Nanobody variants against an anti-sigma factor antagonist

The target is the anti-sigma factor antagonist from Peptostreptococcus.

Target sequence: MSFGINSAYENDQQVWNVGLSGELDLSCSEELRMELNNNIESNLSDINIDMSKLKYIDSTGVGVIVGIMKNLRSKGKDIKILNARDNVKKIFNITGLDQIIKMEG

Starting nanobody, numbered sequentially along the chain: QLQLQESGPGLVKPSETLSLTCTVSGGSVSDGNYIWGWIRQPPGKGLEWIGHIIALEQALYEPSLENRVTISVDTSKNQFSLKLSSVTAADTAVYYCARKSLRPWSVHRGQGTLVTVSS

Co-folded model of the target and the binder:
């Protein structure tokens, strides 16, 4: 119903798996930013973001994803989007993010 | 009523920097719910996305242009701008500034301004 974030570090593969649910907008974009930056600070690794349960994302949420992407890439890591629904994929297309970020599923 | 007006030189010499300003009225560039950016249409071709600023903090650019393009915002003048360095004849186009909205999806663009790259 409301925005949810759940992250887990996979030691064997040295990757963060982050699941997003609900709607990502201005009211929760800072929560996402803090969680992902804390993940980076605790274990600098690639981040996979599973968006299968994410119903909506606005410009502030896209901005957070872009900022994290730039941070990771400056340190030799990357971010990947998994399982975005059609409406979220359209938002990534409209914002041009789909041309710049790895997307699967 | 939202209006977007492009301004800047219509003629730019090869290897120089193309510089355009978009003046916004009837809205605010500080509104983080909108995405402010630039597109262009070269002669006889379709529209090409150049880039935009997301949430007033993150610039995102078309990858083939990334090394040459800067988009910035001046909130005190309610303006945003485009700088495209090292231009060639291939950069000749009608340039439009635009505001995009994600909910509901919409694009508002200005009237466009022709920029010709020529000696």

All structures and binding effects described here are computed predictions, not measurements.

1. Following the binder substitutions Gln58 to Arg and Tyr61 to Phe, predicted binding is reduced. In the starting design, Gln58 in CDR2 lies against target Gly63 and Val66 and hydrogen-bonds to Lys70, while Tyr61 only grazes target Ile100. Arginine might be repelled by that lysine, but the mutant cannot be placed reliably and neither substitution is tested alone. The starting design remains the parent sequence.

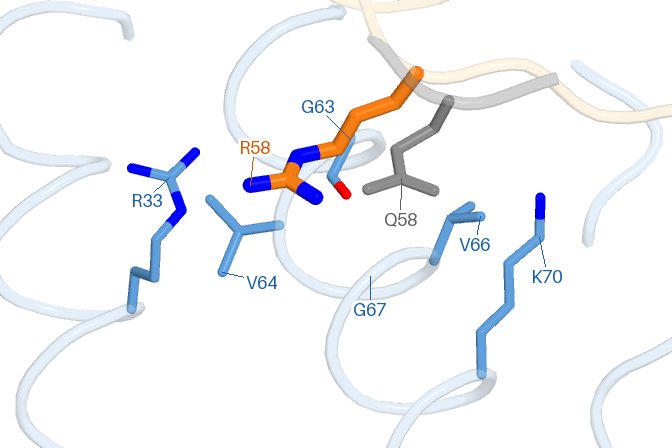
Gln58 to Arg near target Val66 and Lys70, with the old side chain gray, the new one orange and target residues blue. Dashes in these pictures mark polar contacts in a single prediction; the text counts only contacts that most of the models share.

2. With Leu56 to Val installed, the nanobody is predicted to be a superior binder. Neither side chain at this CDR2 position touches the target consistently, so the effect may be indirect. Binder Gly32 gains a backbone-to-backbone hydrogen bond with target Ser59, and binder Asn33 a hydrogen bond to target Tyr56. Binder Ile35 shifts from target Ser59 to Ile94, while framework Trp49 loses its contacts. Val56 is carried forward.

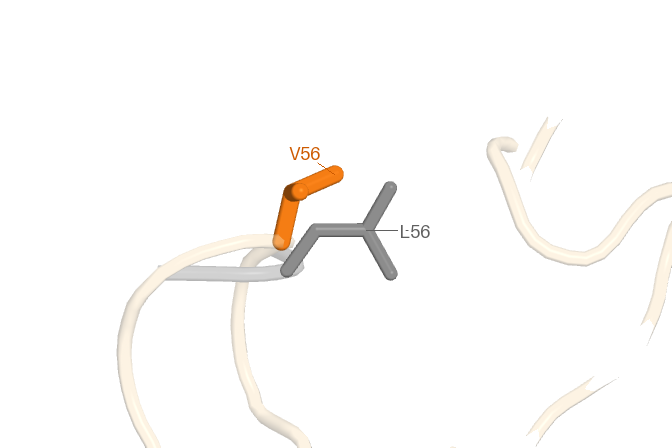
Leu56 to Val, with no target residue near enough to draw.

3. For the mutant combining Gly32 to Asp, Asn33 to Gly and Lys100 to Arg, computed affinity falls sharply, and the parent sequence stands. The original residues contact target Ser59, Tyr56 and Ile94, respectively, and no dependable complex emerges without them. Plausibly, losing the Asn33 side chain costs a hydrogen bond while the new aspartate sits unfavorably near target Asp58.

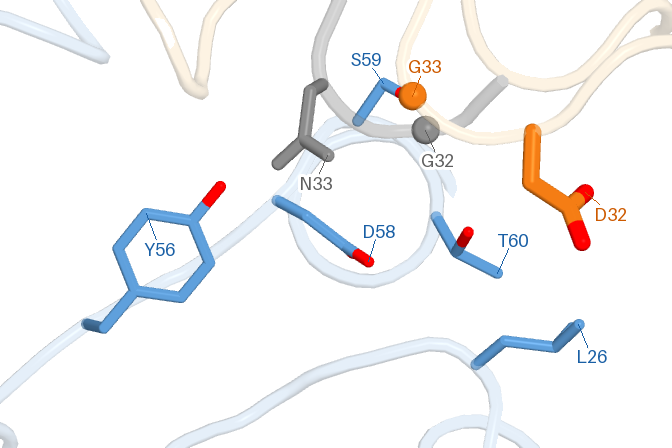
Gly32 to Asp and Asn33 to Gly beside target Tyr56, Asp58 and Ser59.

4. With Ile54 to Leu, Gln58 to Phe and Leu60 to Lys in place, modelled binding is stronger than for the parent sequence. Phe58 gives up the hydrogen bond to target Lys70 but covers a largely hydrophobic patch of target Val62, Val66, Thr95, Gly96, Leu97 and Ile100. Leu54 adds contact with target Thr95, and Lys60 trades nonpolar contacts for a hydrogen bond to the backbone of target Asn93. Burying the aromatic ring is an appealing explanation, though the gain belongs to the set, and all three are kept.

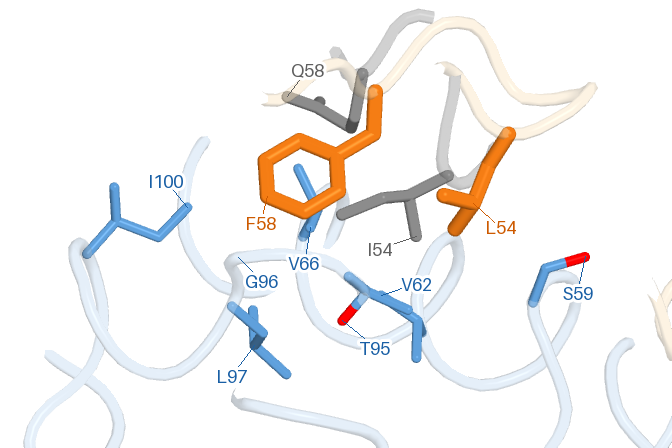
Gln58 to Phe and Ile54 to Leu, overlaid against target Val62, Val66, Thr95 and Leu97.

5. Lys100 to Glu and Pro104 to Asp, when placed in the parent sequence, favorably shift predicted binding, and both are retained. In CDR3, residue 100 only brushes target Ile94 before and after, and residue 104 has no lasting contact. Binder Leu102 exchanges target Asp58 for Tyr56, and binder Gly32 and Leu54 lose some contact. None of this clearly explains the gain, although added negative charge might suit target Lys90.

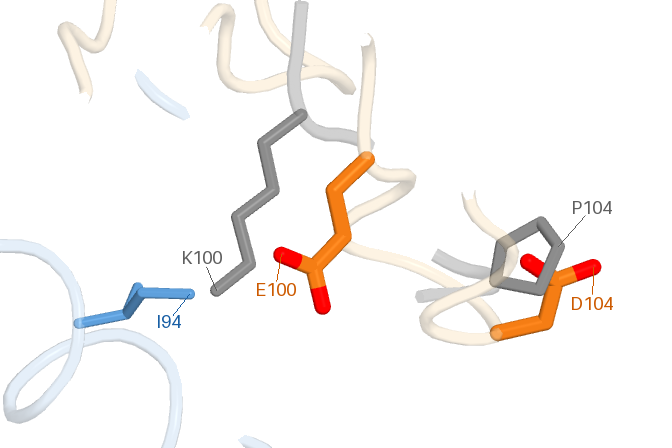
Lys100 to Glu and Pro104 to Asp, shown with target Ile94.

6. With Arg103 to Thr, expected binding goes down steeply, so the arginine stays. In the parent sequence it forms a salt bridge with target Glu23 and rests against target Tyr56. Threonine has neither the charge nor the reach to do the same, which may be why the mutant has no convincing bound arrangement.

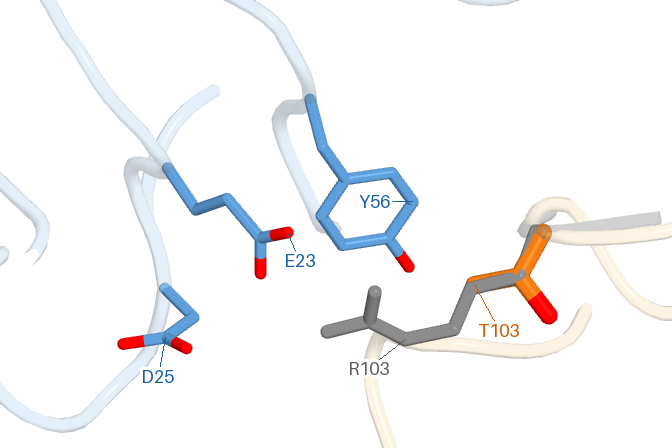
Arg103 to Thr, overlaid near target Glu23, Asp25 and Tyr56.

7. Following Leu54 to Ile, Val56 to Thr and Trp105 to Asp, computed binding is greatly reduced, and none is kept. Trp105 lies across target Lys90, Ile91 and Ile94, whereas aspartate offers only a salt bridge to Lys90. Binder Leu102 also loses target Ile91. Ile54 adds target Thr95, and Thr56 makes no persistent contact. Lost hydrophobic burial is a likely cost, though it is not isolated here.

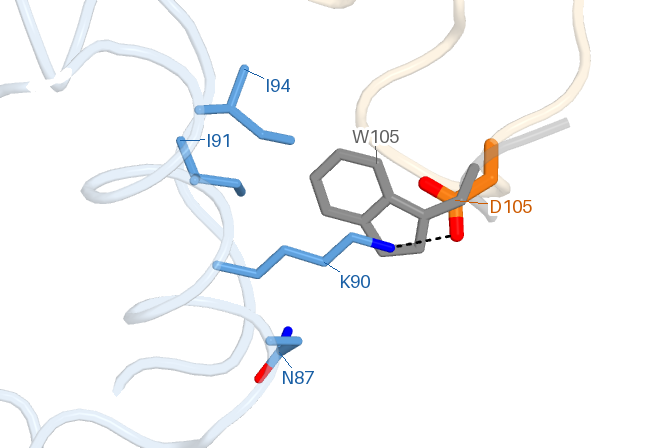
Trp105 to Asp facing target Lys90, Ile91 and Ile94.

8. With Glu100 to Phe and Leu102 to Ser installed, the mutant is predicted to be a far inferior binder and is set aside. Glu100 is marginal to the interface, but Leu102 nestles against target Tyr56 and Ile91, a space that small, polar serine would probably fill poorly. With no trustworthy model of the complex, harm from the bulky phenylalanine is also possible.

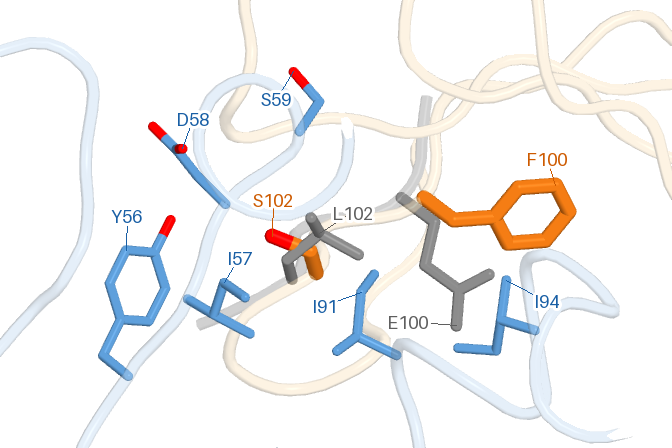
Leu102 to Ser and Glu100 to Phe near target Tyr56, Ile91 and Ile94.

9. For the mutant with Gly32 to Pro and Phe58 to Asp, modelled affinity falls far below that of the parent sequence, which is retained. The binding geometry is uncertain, and either substitution could be responsible. Proline constrains a backbone that hydrogen-bonds to target Ser59, and aspartate brings charge to where the ring covers target Val62, Gly63 and Val66.

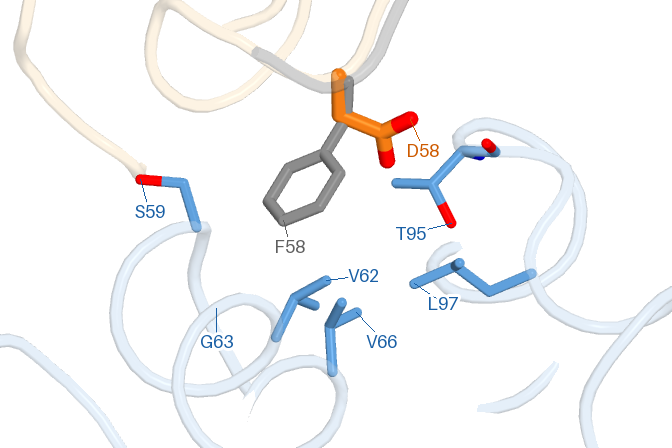
Phe58 to Asp, overlaid beside target Val62, Gly63 and Val66.

10. With Lys60 to Asn, Arg103 to Tyr and Trp105 to Asp in place, predicted binding is much weaker, and the parent sequence holds. The replaced residues supply the hydrogen bond to target Asn93, the salt bridge to target Glu23 and the aromatic cover over target Ile91 and Ile94. The mutant has no well-defined placement, so the loss cannot be apportioned.

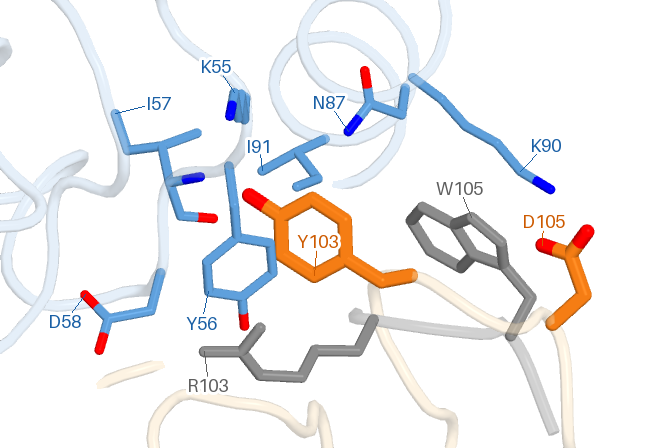
Arg103 to Tyr and Trp105 to Asp, overlaid near target Tyr56, Lys90 and Ile91.

11. Arg103 to Tyr, placed alone in the parent sequence, shifts computed binding very unfavorably and is dropped. No reliable complex is obtained. Tyrosine could in principle lie against target Tyr56, but it cannot form a salt bridge with target Glu23. Together with the threonine mutant, this suggests that bulk does not replace arginine's positive charge.

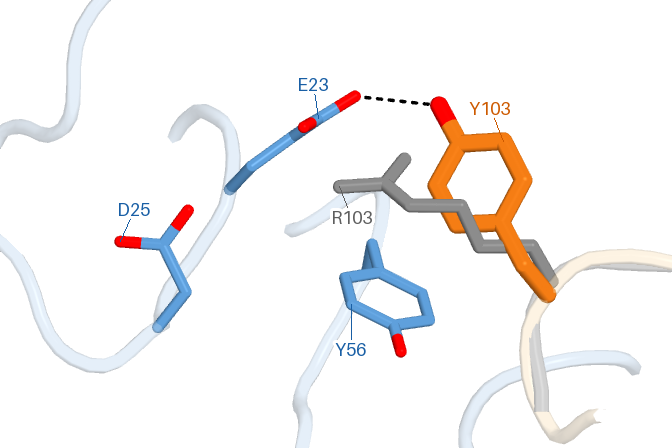
Arg103 to Tyr beside target Glu23, Asp25 and Tyr56.

12. With Gly32 to Arg, expected binding goes down a long way, and glycine stays. The arginine touches target Asp58 and hydrogen-bonds to target Thr60, but the backbone pairing with target Ser59 disappears. New side-chain contacts apparently do not make up for disturbing the close fit that glycine allows CDR1.

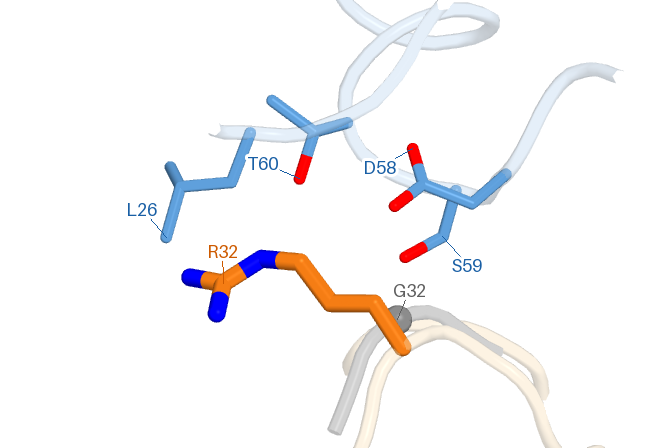
Gly32 to Arg near target Asp58, Ser59 and Thr60.

13. Following His52 to Val and Trp105 to Asp, modelled binding is severely reduced, leaving the parent sequence unchanged. His52 leans on target Ile94 and hydrogen-bonds to its backbone, whereas valine hardly reaches it. Binder Asp105 and Glu100 now both form salt bridges with target Lys90, which seems poor compensation for the loosened hold around Ile94.

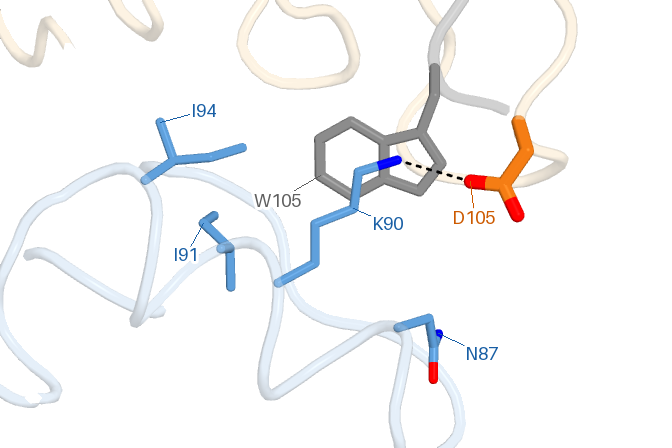
Trp105 to Asp among target Asn87, Lys90, Ile91 and Ile94.

14. With Ala55 to Lys, Lys60 to Gly and Arg103 to Ser installed, the nanobody is expected to be a much poorer binder and is not carried forward. Ala55 only skims target Ser59, but Lys60 bonds to target Asn93 and Arg103 to target Glu23. The new contacts cannot be read with confidence. Judging by the single mutants, losing Arg103 could be enough.

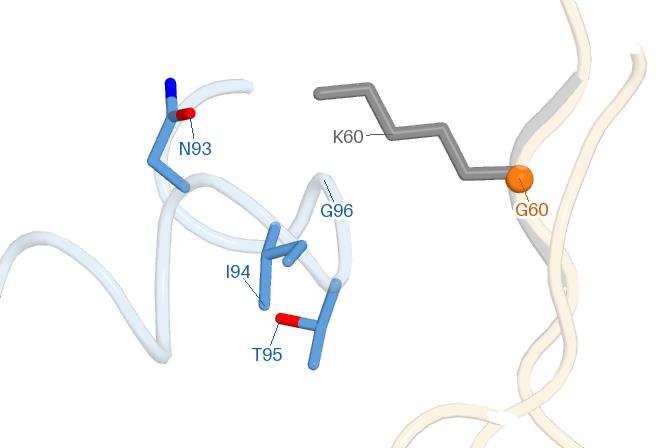
Lys60 to Gly, overlaid near target Asn93 and Ile94.

15. For the Leu54 to Thr mutant, predicted affinity rises, and it becomes the parent sequence. Threonine keeps the contact with target Ser59 and adds Thr95. Binder Val56 now reaches target Ser59 and Thr60, and binder Gly32 regains a hydrogen bond to Ser59. A smaller, more polar side chain may let the loops settle closer to this hydroxyl-rich surface.

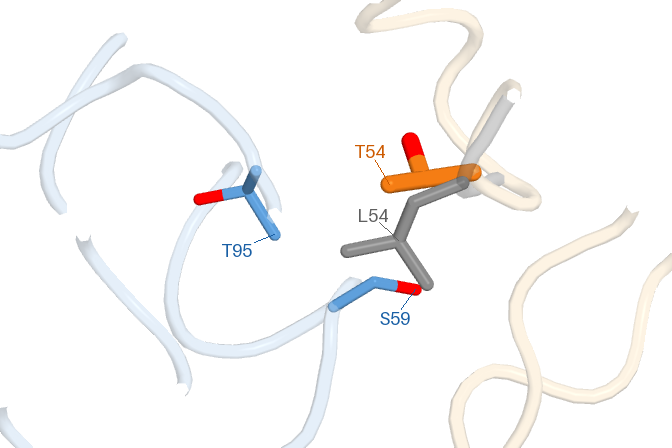
Leu54 to Thr beside target Ser59 and Thr95.

16. With Thr54 to Asn in place, computed binding is about the same as for the parent sequence, which keeps threonine. Asparagine still meets target Ser59 but not Thr95, and binder Val56 loses target Thr60. Those contacts therefore look dispensable, and modest size with some polarity may be what matters here.

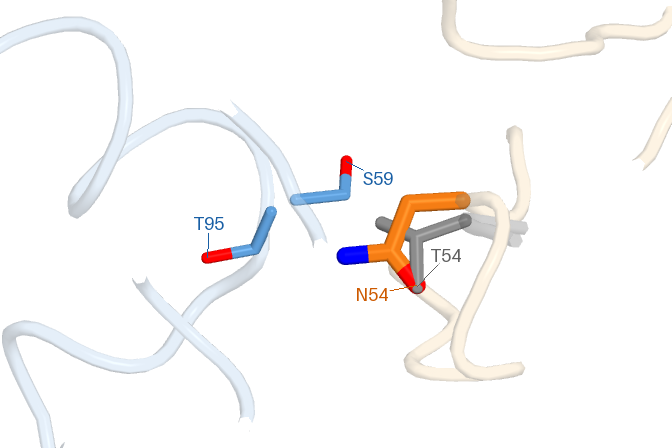
Thr54 to Asn beside target Ser59 and Thr95.

17. Gly32 to Tyr, when placed in the parent sequence, shifts modelled binding sharply for the worse and is discarded. Tyrosine preserves the hydrogen bonds to target Ser59 and adds contact with target Leu26, Asp58 and Thr60. However, binder Val56, Phe58 and Leu102 lose target Thr60, Leu97 and Ile91, respectively. Accommodating the ring may displace the rest of the interface.

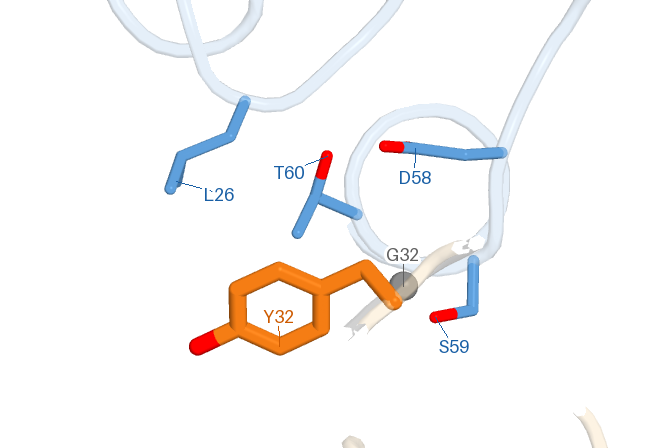
Gly32 to Tyr near target Leu26, Asp58, Ser59 and Thr60.

18. With Gly32 to Arg, Asn33 to His and Ala55 to Gly, predicted binding goes down drastically, and the parent sequence stands. The substitutions alter the CDR1 residues that bond to target Ser59 and Tyr56, along with the peripheral Ala55, and leave no credible bound structure. Arg32 is already damaging alone, so little can be inferred about the other two.

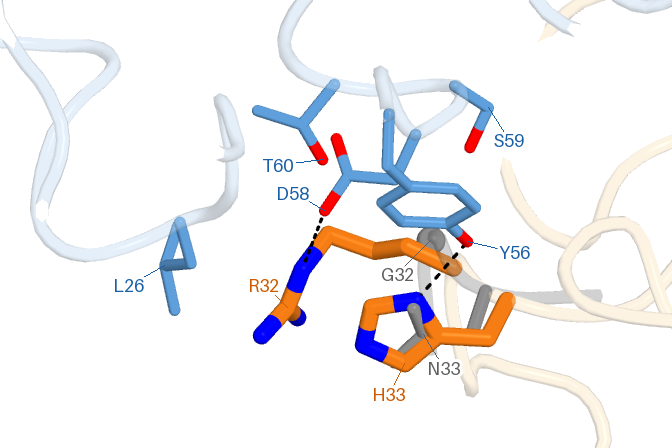
Gly32 to Arg and Asn33 to His near target Tyr56, Asp58 and Ser59.

19. Following Gly32 to Asn, His52 to Tyr and Thr54 to Ile, computed binding is greatly reduced, and none is retained. Asn32 adds hydrogen bonds to target Ser59 and Thr60, and Tyr52 preserves histidine's interactions with target Ile94. Yet Ile54 loses target Ser59, binder Val56 leaves the surface, and binder Phe58 loses target Gly63. This fits crowding at position 32, although the other substitutions may contribute.

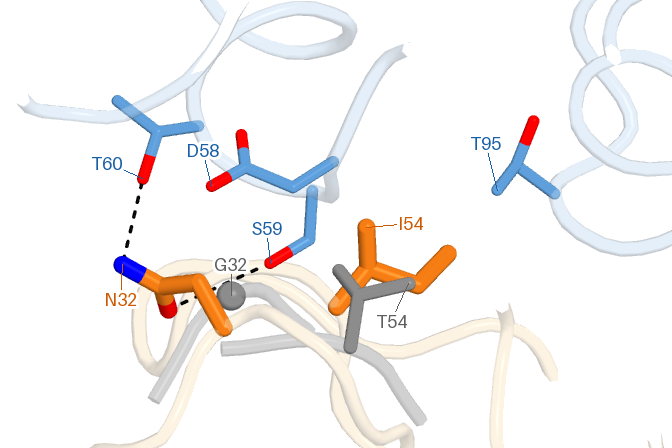
Gly32 to Asn and Thr54 to Ile near target Asp58, Ser59, Thr60 and Thr95.

The best design overall is mutant 15, which is predicted to bind far better than the start. It carries Ile54 to Thr, Leu56 to Val, Gln58 to Phe, Leu60 to Lys, Lys100 to Glu and Pro104 to Asp.

Final sequence: QLQLQESGPGLVKPSETLSLTCTVSGGSVSDGNYIWGWIRQPPGKGLEWIGHITAVEFAKYEPSLENRVTISVDTSKNQFSLKLSSVTAADTAVYYCARESLRDWSVHRGQGTLVTVSS

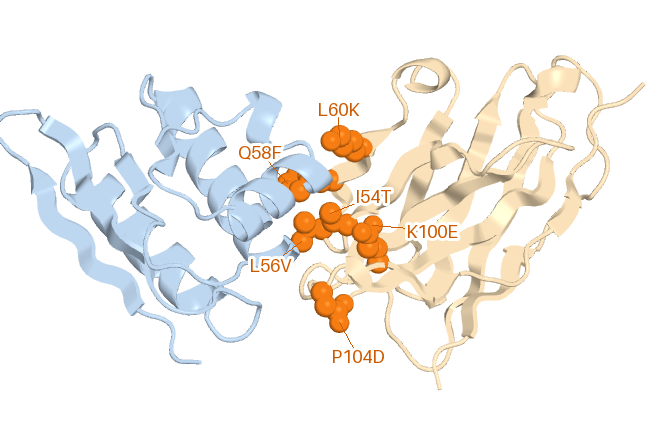
The final complex, with the target pale blue, the binder pale orange and side chains that differ from the start as orange spheres.

The predictions most clearly favor glycine at binder position 32, with its backbone against target Ser59, and arginine at 103, paired with target Glu23 and resting on Tyr56. Single substitutions also favor a compact polar residue, threonine or asparagine, at binder position 54, and valine over leucine at 56.

The remaining preferences rest on modelled contacts and combined substitutions, so they are less certain. Hydrophobic binder side chains cover the target's helices: Phe58 on target Val62, Val66 and Leu97, Leu102 on Ile91, and Trp105 on Ile91 and Ile94. Binder Asn33, His52 and Lys60 supply hydrogen bonds to target Tyr56 and the backbones of Ile94 and Asn93, respectively. The acidic pair at binder positions 100 and 104 is favored despite little direct contact.

The predictions argue against adding a side chain at binder position 32, removing the charge at 103, or replacing the hydrophobic anchors with small polar or acidic residues. On this target, an extra hydrogen bond or salt bridge appears to be worth little if it disturbs the surrounding fit.